Tuning a nanobody against the UPF0102 protein DFP95_101502

The starting design was a 116-residue nanobody modelled against the UPF0102 protein DFP95_101502, or possibly a single domain of it. All structures and effects on binding described here were computed rather than measured, so they may be mistaken.

Target sequence: MGEDSSYRLSPSPASAKNSRAAVGKAGEEVAAAHLLQSGYSVEARNWRCRSGEIDLIALDGTTLVVVEVRSRTNPTRFGTAVEAVTPRKCRQVRELATIYLKQRGNAPRSIRFDVVAVTFRDDGSVMEIKHIEGAF

Starting nanobody: QVQLQESGGGLVQAGGSLRLSCVASGRTLEDALNVWFRQAPGKERKFVAAIAGGVTIYAESVKGRFTISRDNAKNTVHLQMNSLKPEDTAVYYCHSLALGKYNQYWGKGTQVTVSS

In silico complex, binder last:
Amino acid sequence: MGEDSSYRLSPSPASAKNSRAAVGKAGEEVAAAHLLQSGYSVEARNWRCRSGEIDLIALDGTTLVVVEVRSRTNPTRFGTAVEAVTPRKCRQVRELATIYLKQRGNAPRSIRFDVVAVTFRDDGSVMEIKHIEGAF
Amino acid sequence: QVQLQESGGGLVQAGGSLRLSCVASGRTLEDALNVWFRQAPGKERKFVAAIAGGVTIYAESVKGRFTISRDNAKNTVHLQMNSLKPEDTAVYYCHSLALGKYNQYWGKGTQVTVSS
Repeated sequence: MGEDSSYRLSPSPASAKNSRAAVGKAGEEVAAAHLLQSGYSVEARNWRCRSGEIDLIALDGTTLVVVEVRSRTNPTRFGTAVEAVTPRKCRQVRELATIYLKQRGNAPRSIRFDVVAVTFRDDGSVMEIKHIEGAF
Repeated sequence: QVQLQESGGGLVQAGGSLRLSCVASGRTLEDALNVWFRQAPGKERKFVAAIAGGVTIYAESVKGRFTISRDNAKNTVHLQMNSLKPEDTAVYYCHSLALGKYNQYWGKGTQVTVSS
């Protein structure tokens, strides 16, 4: 898997709008494309219910994969996105997955919880995509 | 009902160019992750390129030769294919993933044949 998707994030809107929200949206878009490039199918993007939201739900063969996406533009100061995922967030995502599975109706053969961490350079290009299978 | 229709395929000599188009009806492509896949005879469908918001991603085998773009006014996604090689011969499929559950759509595909 090439890390060098060197095409930059469309600029300007980030500087004119909430940069954090724009980076988060871009990260989710990159993560979804990464999954497709890696041979997954994507079953849902930004699935929502009363209790919250799951960023991505995908299939890796017969395994249903619930993906939490972490995005940042500062690669040097702090740890990986995995280090930023709190136990509370992990519990929340697992609870949301239970609700999703009830609505789905068909149980998958297995379920996995992954993190996809996307780091952008200051110019908006993708610096790194780190995909951590079974992260929680 | 959402429908995707590809066009622009055909026969071209190696080194030539083609421009594929995917026009959507029933839903805007602007908010979706839009993807081109291709499937060569006897092989599995493979990722070619994706565009979402301001982000584009390319398979390594097409980087520098293909460019994905979106025309929101015409609700159309394009794939500009330059420097075509016989290995690019495949049926090209447009794929669109809208937000939410099961909001994904496939076109019927367009044949691209690159002769030596």

Residues are numbered sequentially along each chain, without an antibody numbering scheme. The nanobody sat across two neighbouring surfaces. On a target helix, its CDR1 residue L33 rested against A32, A33 and L36, while its framework residues F37 and F47 also reached L36. CDR2 lay along the target's E29, V30 and A33, and the backbone of binder Y58 hydrogen-bonded to target Q37. CDR3 followed the target's strand region from V42 to W47, making hydrogen bonds to its backbone.

Each mutant was built on, and compared with, the best design up to that point, called the working design.

1. A52V/T56I came out ahead in the prediction and became the working design. Both mutations lay in CDR2. Valine kept alanine's contact with target E29 and offered it more nonpolar surface, while position 56 went from grazing target S5 and Y7 to having no stable partner. Nearby, binder D31 gained a salt bridge to target K25. A fuller fit at 52 is plausible, but neither mutation was tested alone.

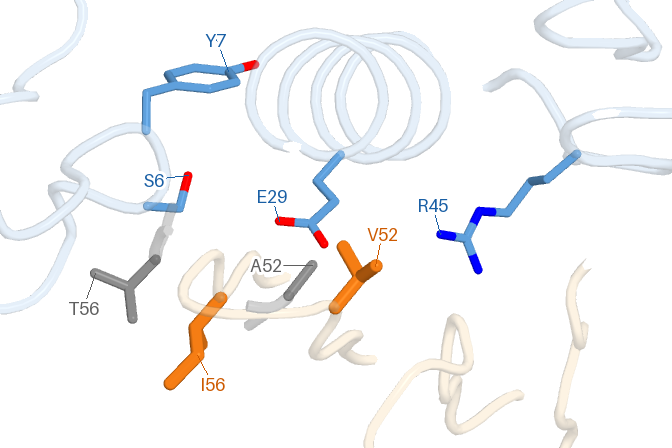
A52V/T56I near target S6, Y7, E29 and R45, with old side chains in gray, new ones in orange and target residues in blue. Here and below, any dashes link polar atoms that lie close in one sampled model; the description keeps to bonds found in a majority of the models.

2. L33M/A50N ranked far worse and was dropped. Binder L33 had nestled against target L36, V42 and R45, with binder A50 just brushing L36. The mutant could not be placed reliably on the target, leaving no new contacts to inspect. A larger, polar asparagine may have fitted poorly beside that nonpolar leucine.

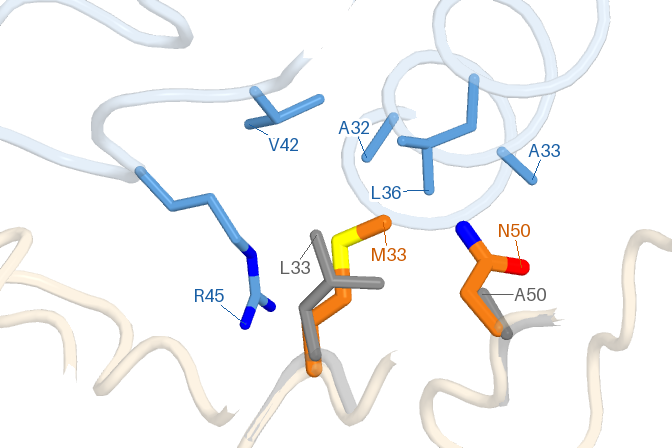
L33M/A50N overlaid on the earlier pose, beside target A32, A33, L36, V42 and R45.

3. With L33M alone, predicted binding was improved, and the mutation was kept. Methionine met the same target residues as leucine, L36, V42 and R45, and its flexible chain may have settled among them more comfortably. The gain came despite losing polar contacts, including the salt bridge to target K25. It also pointed to A50N as the problem in the previous mutant.

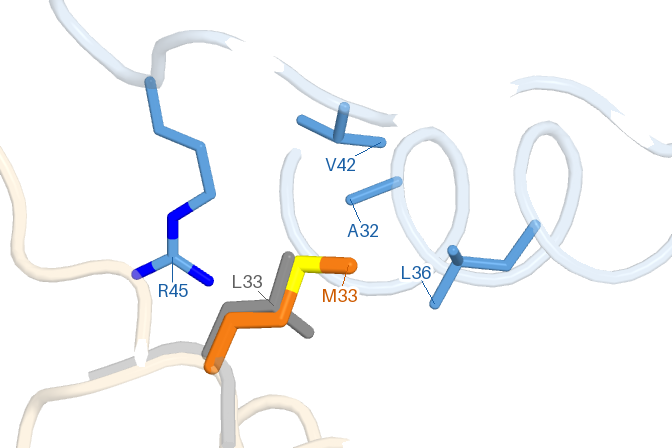
L33M among target A32, L36, V42 and R45.

4. A50F/Y58Q/G100S fell far behind in the prediction. In the working design, A50 had sat at the edge of target L36, and the backbones of Y58 and G100 had hydrogen-bonded to target Q37 and R45, respectively. No trustworthy pose emerged for the mutant. Crowding at 50 would agree with the asparagine result, though either of the other mutations could have contributed.

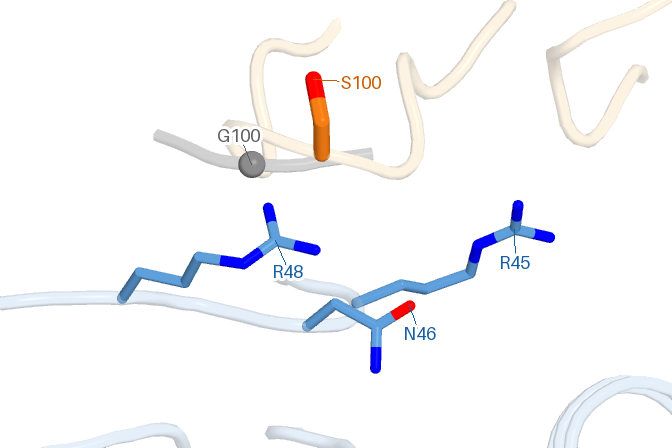
G100S superimposed on the earlier pose, near target R45, N46 and R48.

5. L97I/L99Y/K101Y ranked better, and all three CDR3 mutations were carried forward. Isoleucine retained contact with target V42, A44 and R45, gave up E43, and made a backbone hydrogen bond to R45. Y99 covered target R45 and N46 as leucine had, and also reached K25. Position 101 stayed marginal. Aromatic rings lie well against long arginine and lysine side chains, but the credit here belonged to the set.

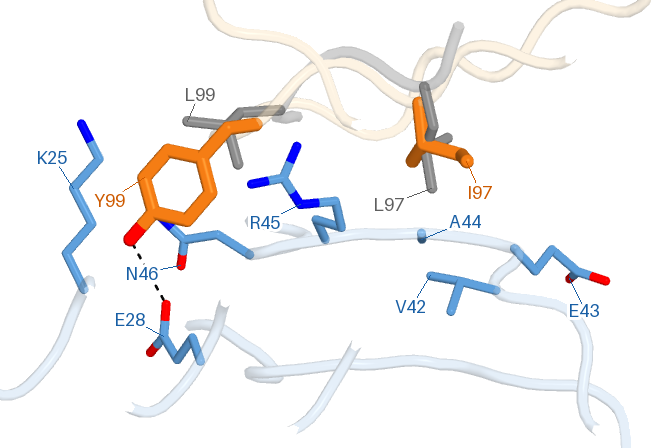
L97I and L99Y with target K25, E28 and the stretch from V42 to N46.

6. A98G reduced predicted binding, so the working design stood. Both alanine and glycine only skimmed target R45. Next door, binder I97 lost its contact with target A44. Removing a methyl group frees the backbone, which may have unsettled the loop around this particular neighbour.

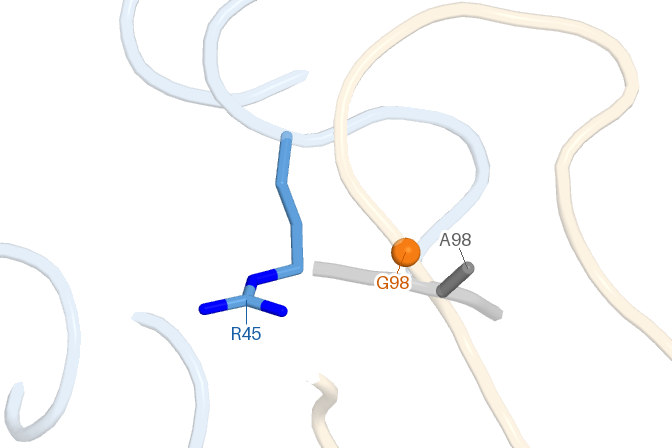
A98G next to target R45.

7. M33K/I57Y came out far behind in the prediction. Binder M33 had lain against target A32, L36, V42 and R45, and binder I57 against A33, L36 and Q37. The mutant had no dependable placement. Burying a lysine charge in that largely nonpolar patch could be costly, as could pressing a bulky tyrosine against the helix, and the two effects were not separated.

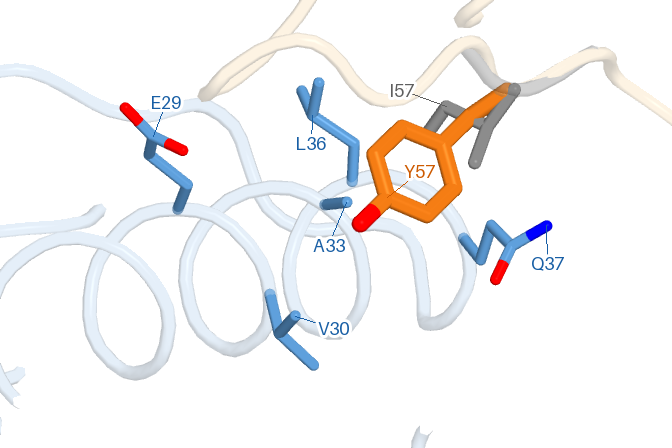
I57Y laid over the earlier pose, facing target E29, V30, A33, L36 and Q37.

8. I97T left predicted binding essentially unchanged and was not adopted. Threonine preserved the contacts with target A44 and R45, including the backbone hydrogen bond. Where isoleucine had leaned on target V42, threonine hydrogen-bonded to that residue's backbone. The polar interaction may have roughly repaid the lost packing.

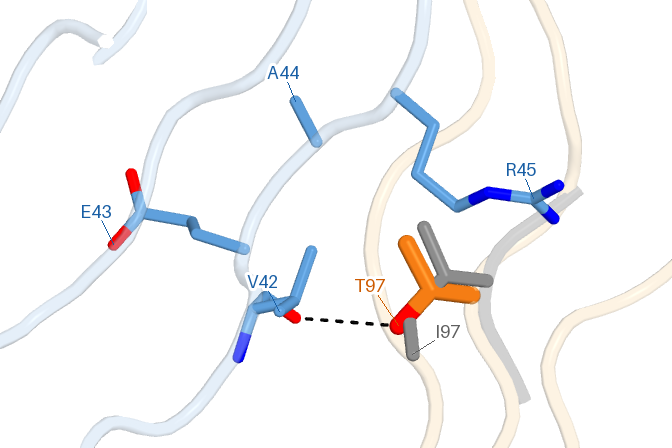
I97T alongside target V42, E43, A44 and R45.

9. Y102T ranked about the same, so tyrosine stayed. Its ring had touched target W47 and Q103, whereas threonine touched target W47 and Y100. This CDR3 position apparently did not need an aromatic side chain to stay against the tryptophan.

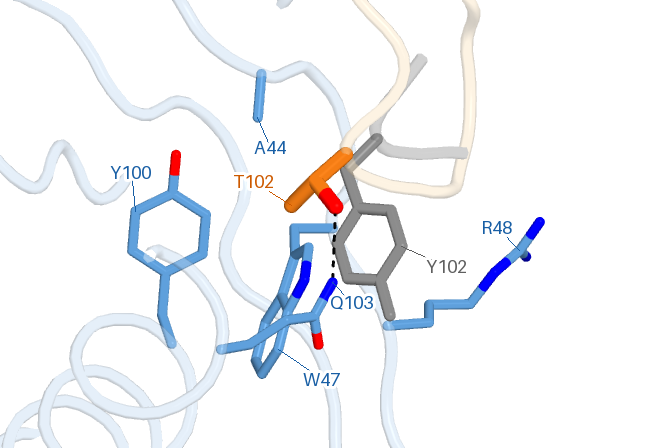
Y102T with target W47, Y100, Q103 and nearby residues.

10. G100R came out level in the prediction and was set aside. Glycine's backbone hydrogen bond with target R45 disappeared, and the arginine brought its positive charge close to target R48. Both changes look unfavourable, but a new backbone hydrogen bond from binder D31 to target R45 may have compensated.

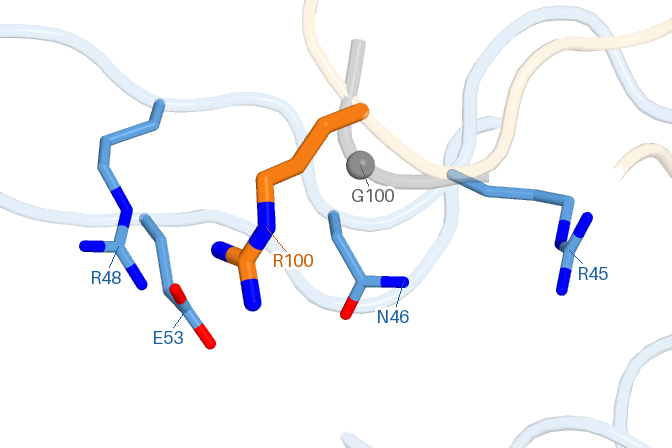
G100R near target R45, N46, R48 and E53.

11. V52A/Y102G ranked worse and was discarded. Alanine scarcely reached target E29, where valine had rested, and glycine gave up the tyrosine's contacts with target W47 and Q103 for a faint touch on E43. Both mutations removed packing surface, so either could account for the decline.

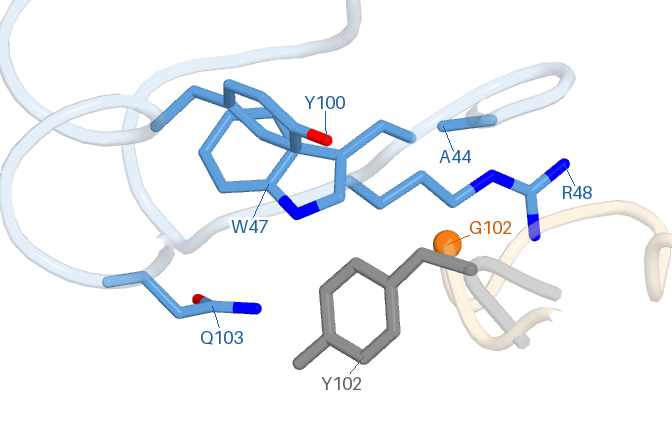
Y102G beside target A44, W47, R48, Y100 and Q103.

12. I97V/A98G improved predicted binding, and the pair entered the working design. Valine held isoleucine's contacts with target V42, A44 and R45, while position 98 remained peripheral. Binder G100 added a backbone hydrogen bond with target N46. Since A98G alone had ranked worse, valine made the difference in that setting, perhaps by letting the more flexible loop settle along the strand. Whether valine needed the glycine was not tested.

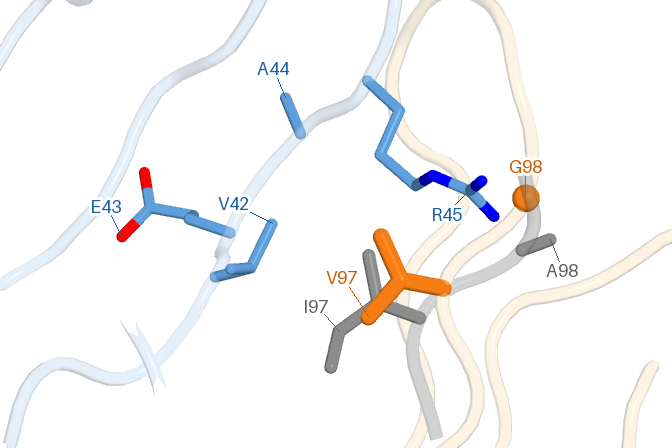
I97V/A98G along target V42, E43, A44 and R45.

13. For V52A/I57M, predicted binding was greatly reduced. Binder I57 had spanned target Y7, A33, L36 and Q37, but methionine retained only A33. Alanine again drew back from target E29, and binder M33 lost target A32 and L36. Together the mutations seem to have loosened the fit along the helix, beyond their own positions.

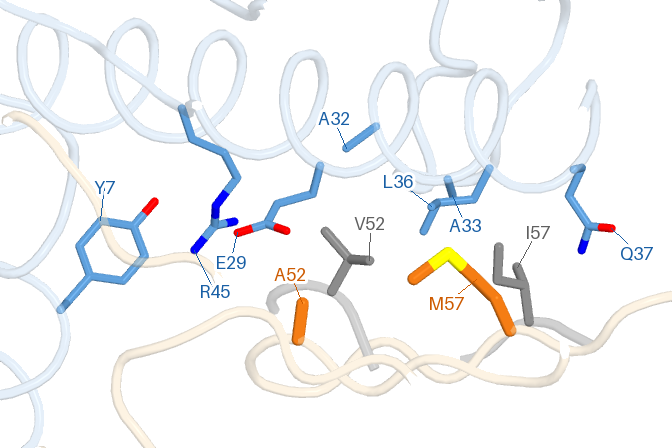
V52A/I57M with target Y7, E29, A32, A33, L36, Q37 and R45.

14. G53A/I56V/G98D ranked far worse. The original residues had only grazed target E29, S6 and R45, respectively, and the mutant gave no reliable pose, so the contacts did not explain the result. One possibility is that a glycine had allowed a loop shape that its replacement could not adopt.

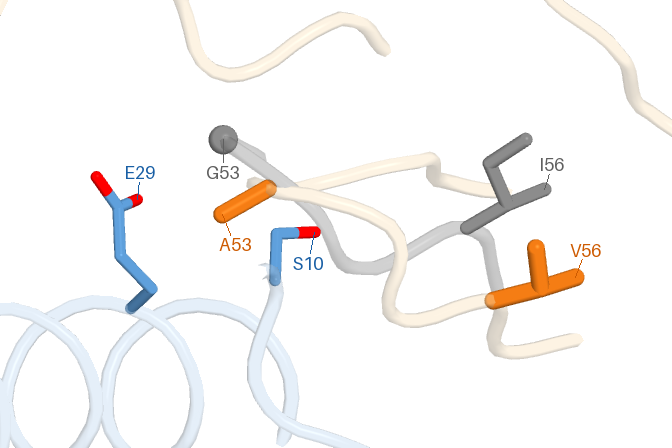
G53A and I56V near target S10 and E29.

15. M33L/V52A/Q104N came out behind in the prediction and was not kept. Leucine lacked methionine's contact with target A32, and alanine hardly met E29. In CDR3, asparagine stayed against target E43 and added a hydrogen bond to its backbone. That apparently did not offset the losses, which included binder I57's contact with target L36 and binder G100's bond to N46.

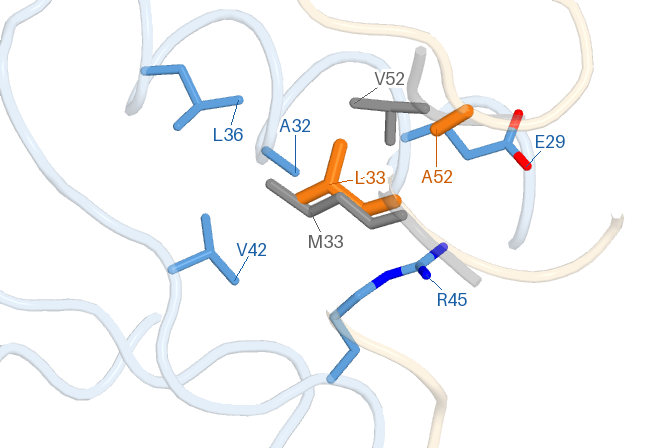
M33L and V52A among target E29, A32, L36, V42 and R45.

16. V52A/G54T sharply reduced predicted binding, leaving the working design as it was. Alanine traded valine's packing on target E29 for glancing contacts with E29 and R45, and threonine, like glycine, stayed at the fringe. Binder M33 lost target A32, and binder I57 lost L36. A branched residue at 54 may have distorted CDR2, though its effect could not be separated from V52A.

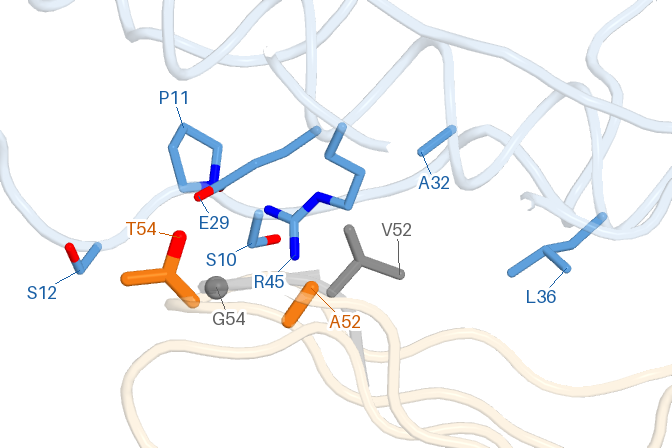
V52A/G54T with target S10, P11, E29, A32, L36 and nearby residues.

The best design overall was mutant 12, which ranked far better than the start and had a confidently predicted interface. Relative to the starting nanobody, it carried L33M/A52V/T56I/L97V/A98G/L99Y/K101Y.

Final nanobody: QVQLQESGGGLVQAGGSLRLSCVASGRTLEDAMNVWFRQAPGKERKFVAAIVGGVIIYAESVKGRFTISRDNAKNTVHLQMNSLKPEDTAVYYCHSVGYGYYNQYWGKGTQVTVSS

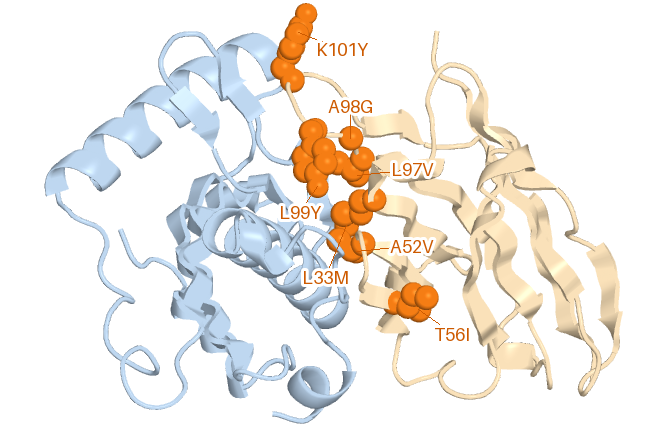
The final complex, with the target in pale blue, the binder in pale orange and side chains that differ from the start as orange spheres.

On this target, the predictions favored well-fitted nonpolar side chains over the helix around L36. Methionine at binder position 33 bridged that helix and the adjacent strand, and ranked above leucine in a direct comparison. Binder V35, F47 and I57 surrounded target L36, while V52 covered target E29. Every mutant that restored alanine at 52 ranked worse, although each carried other mutations too.

Along the target's V42 to N46, the predictions favored a CDR3 that combined backbone hydrogen bonds with compact packing. The best version had valine at binder position 97 together with glycine at 98, and a tyrosine at 99 lying against target R45. Binder positions 100 and 102 were more forgiving, accepting arginine and threonine, respectively, with little predicted change.

The clearest thing to avoid was asparagine at binder position 50, where a small alanine looked safest. On evidence from combined mutations only, the predictions also argued against a bulky ring at 50, lysine at 33, tyrosine or methionine at 57, aspartate at 98, and replacing the CDR2 glycines at 53 and 54.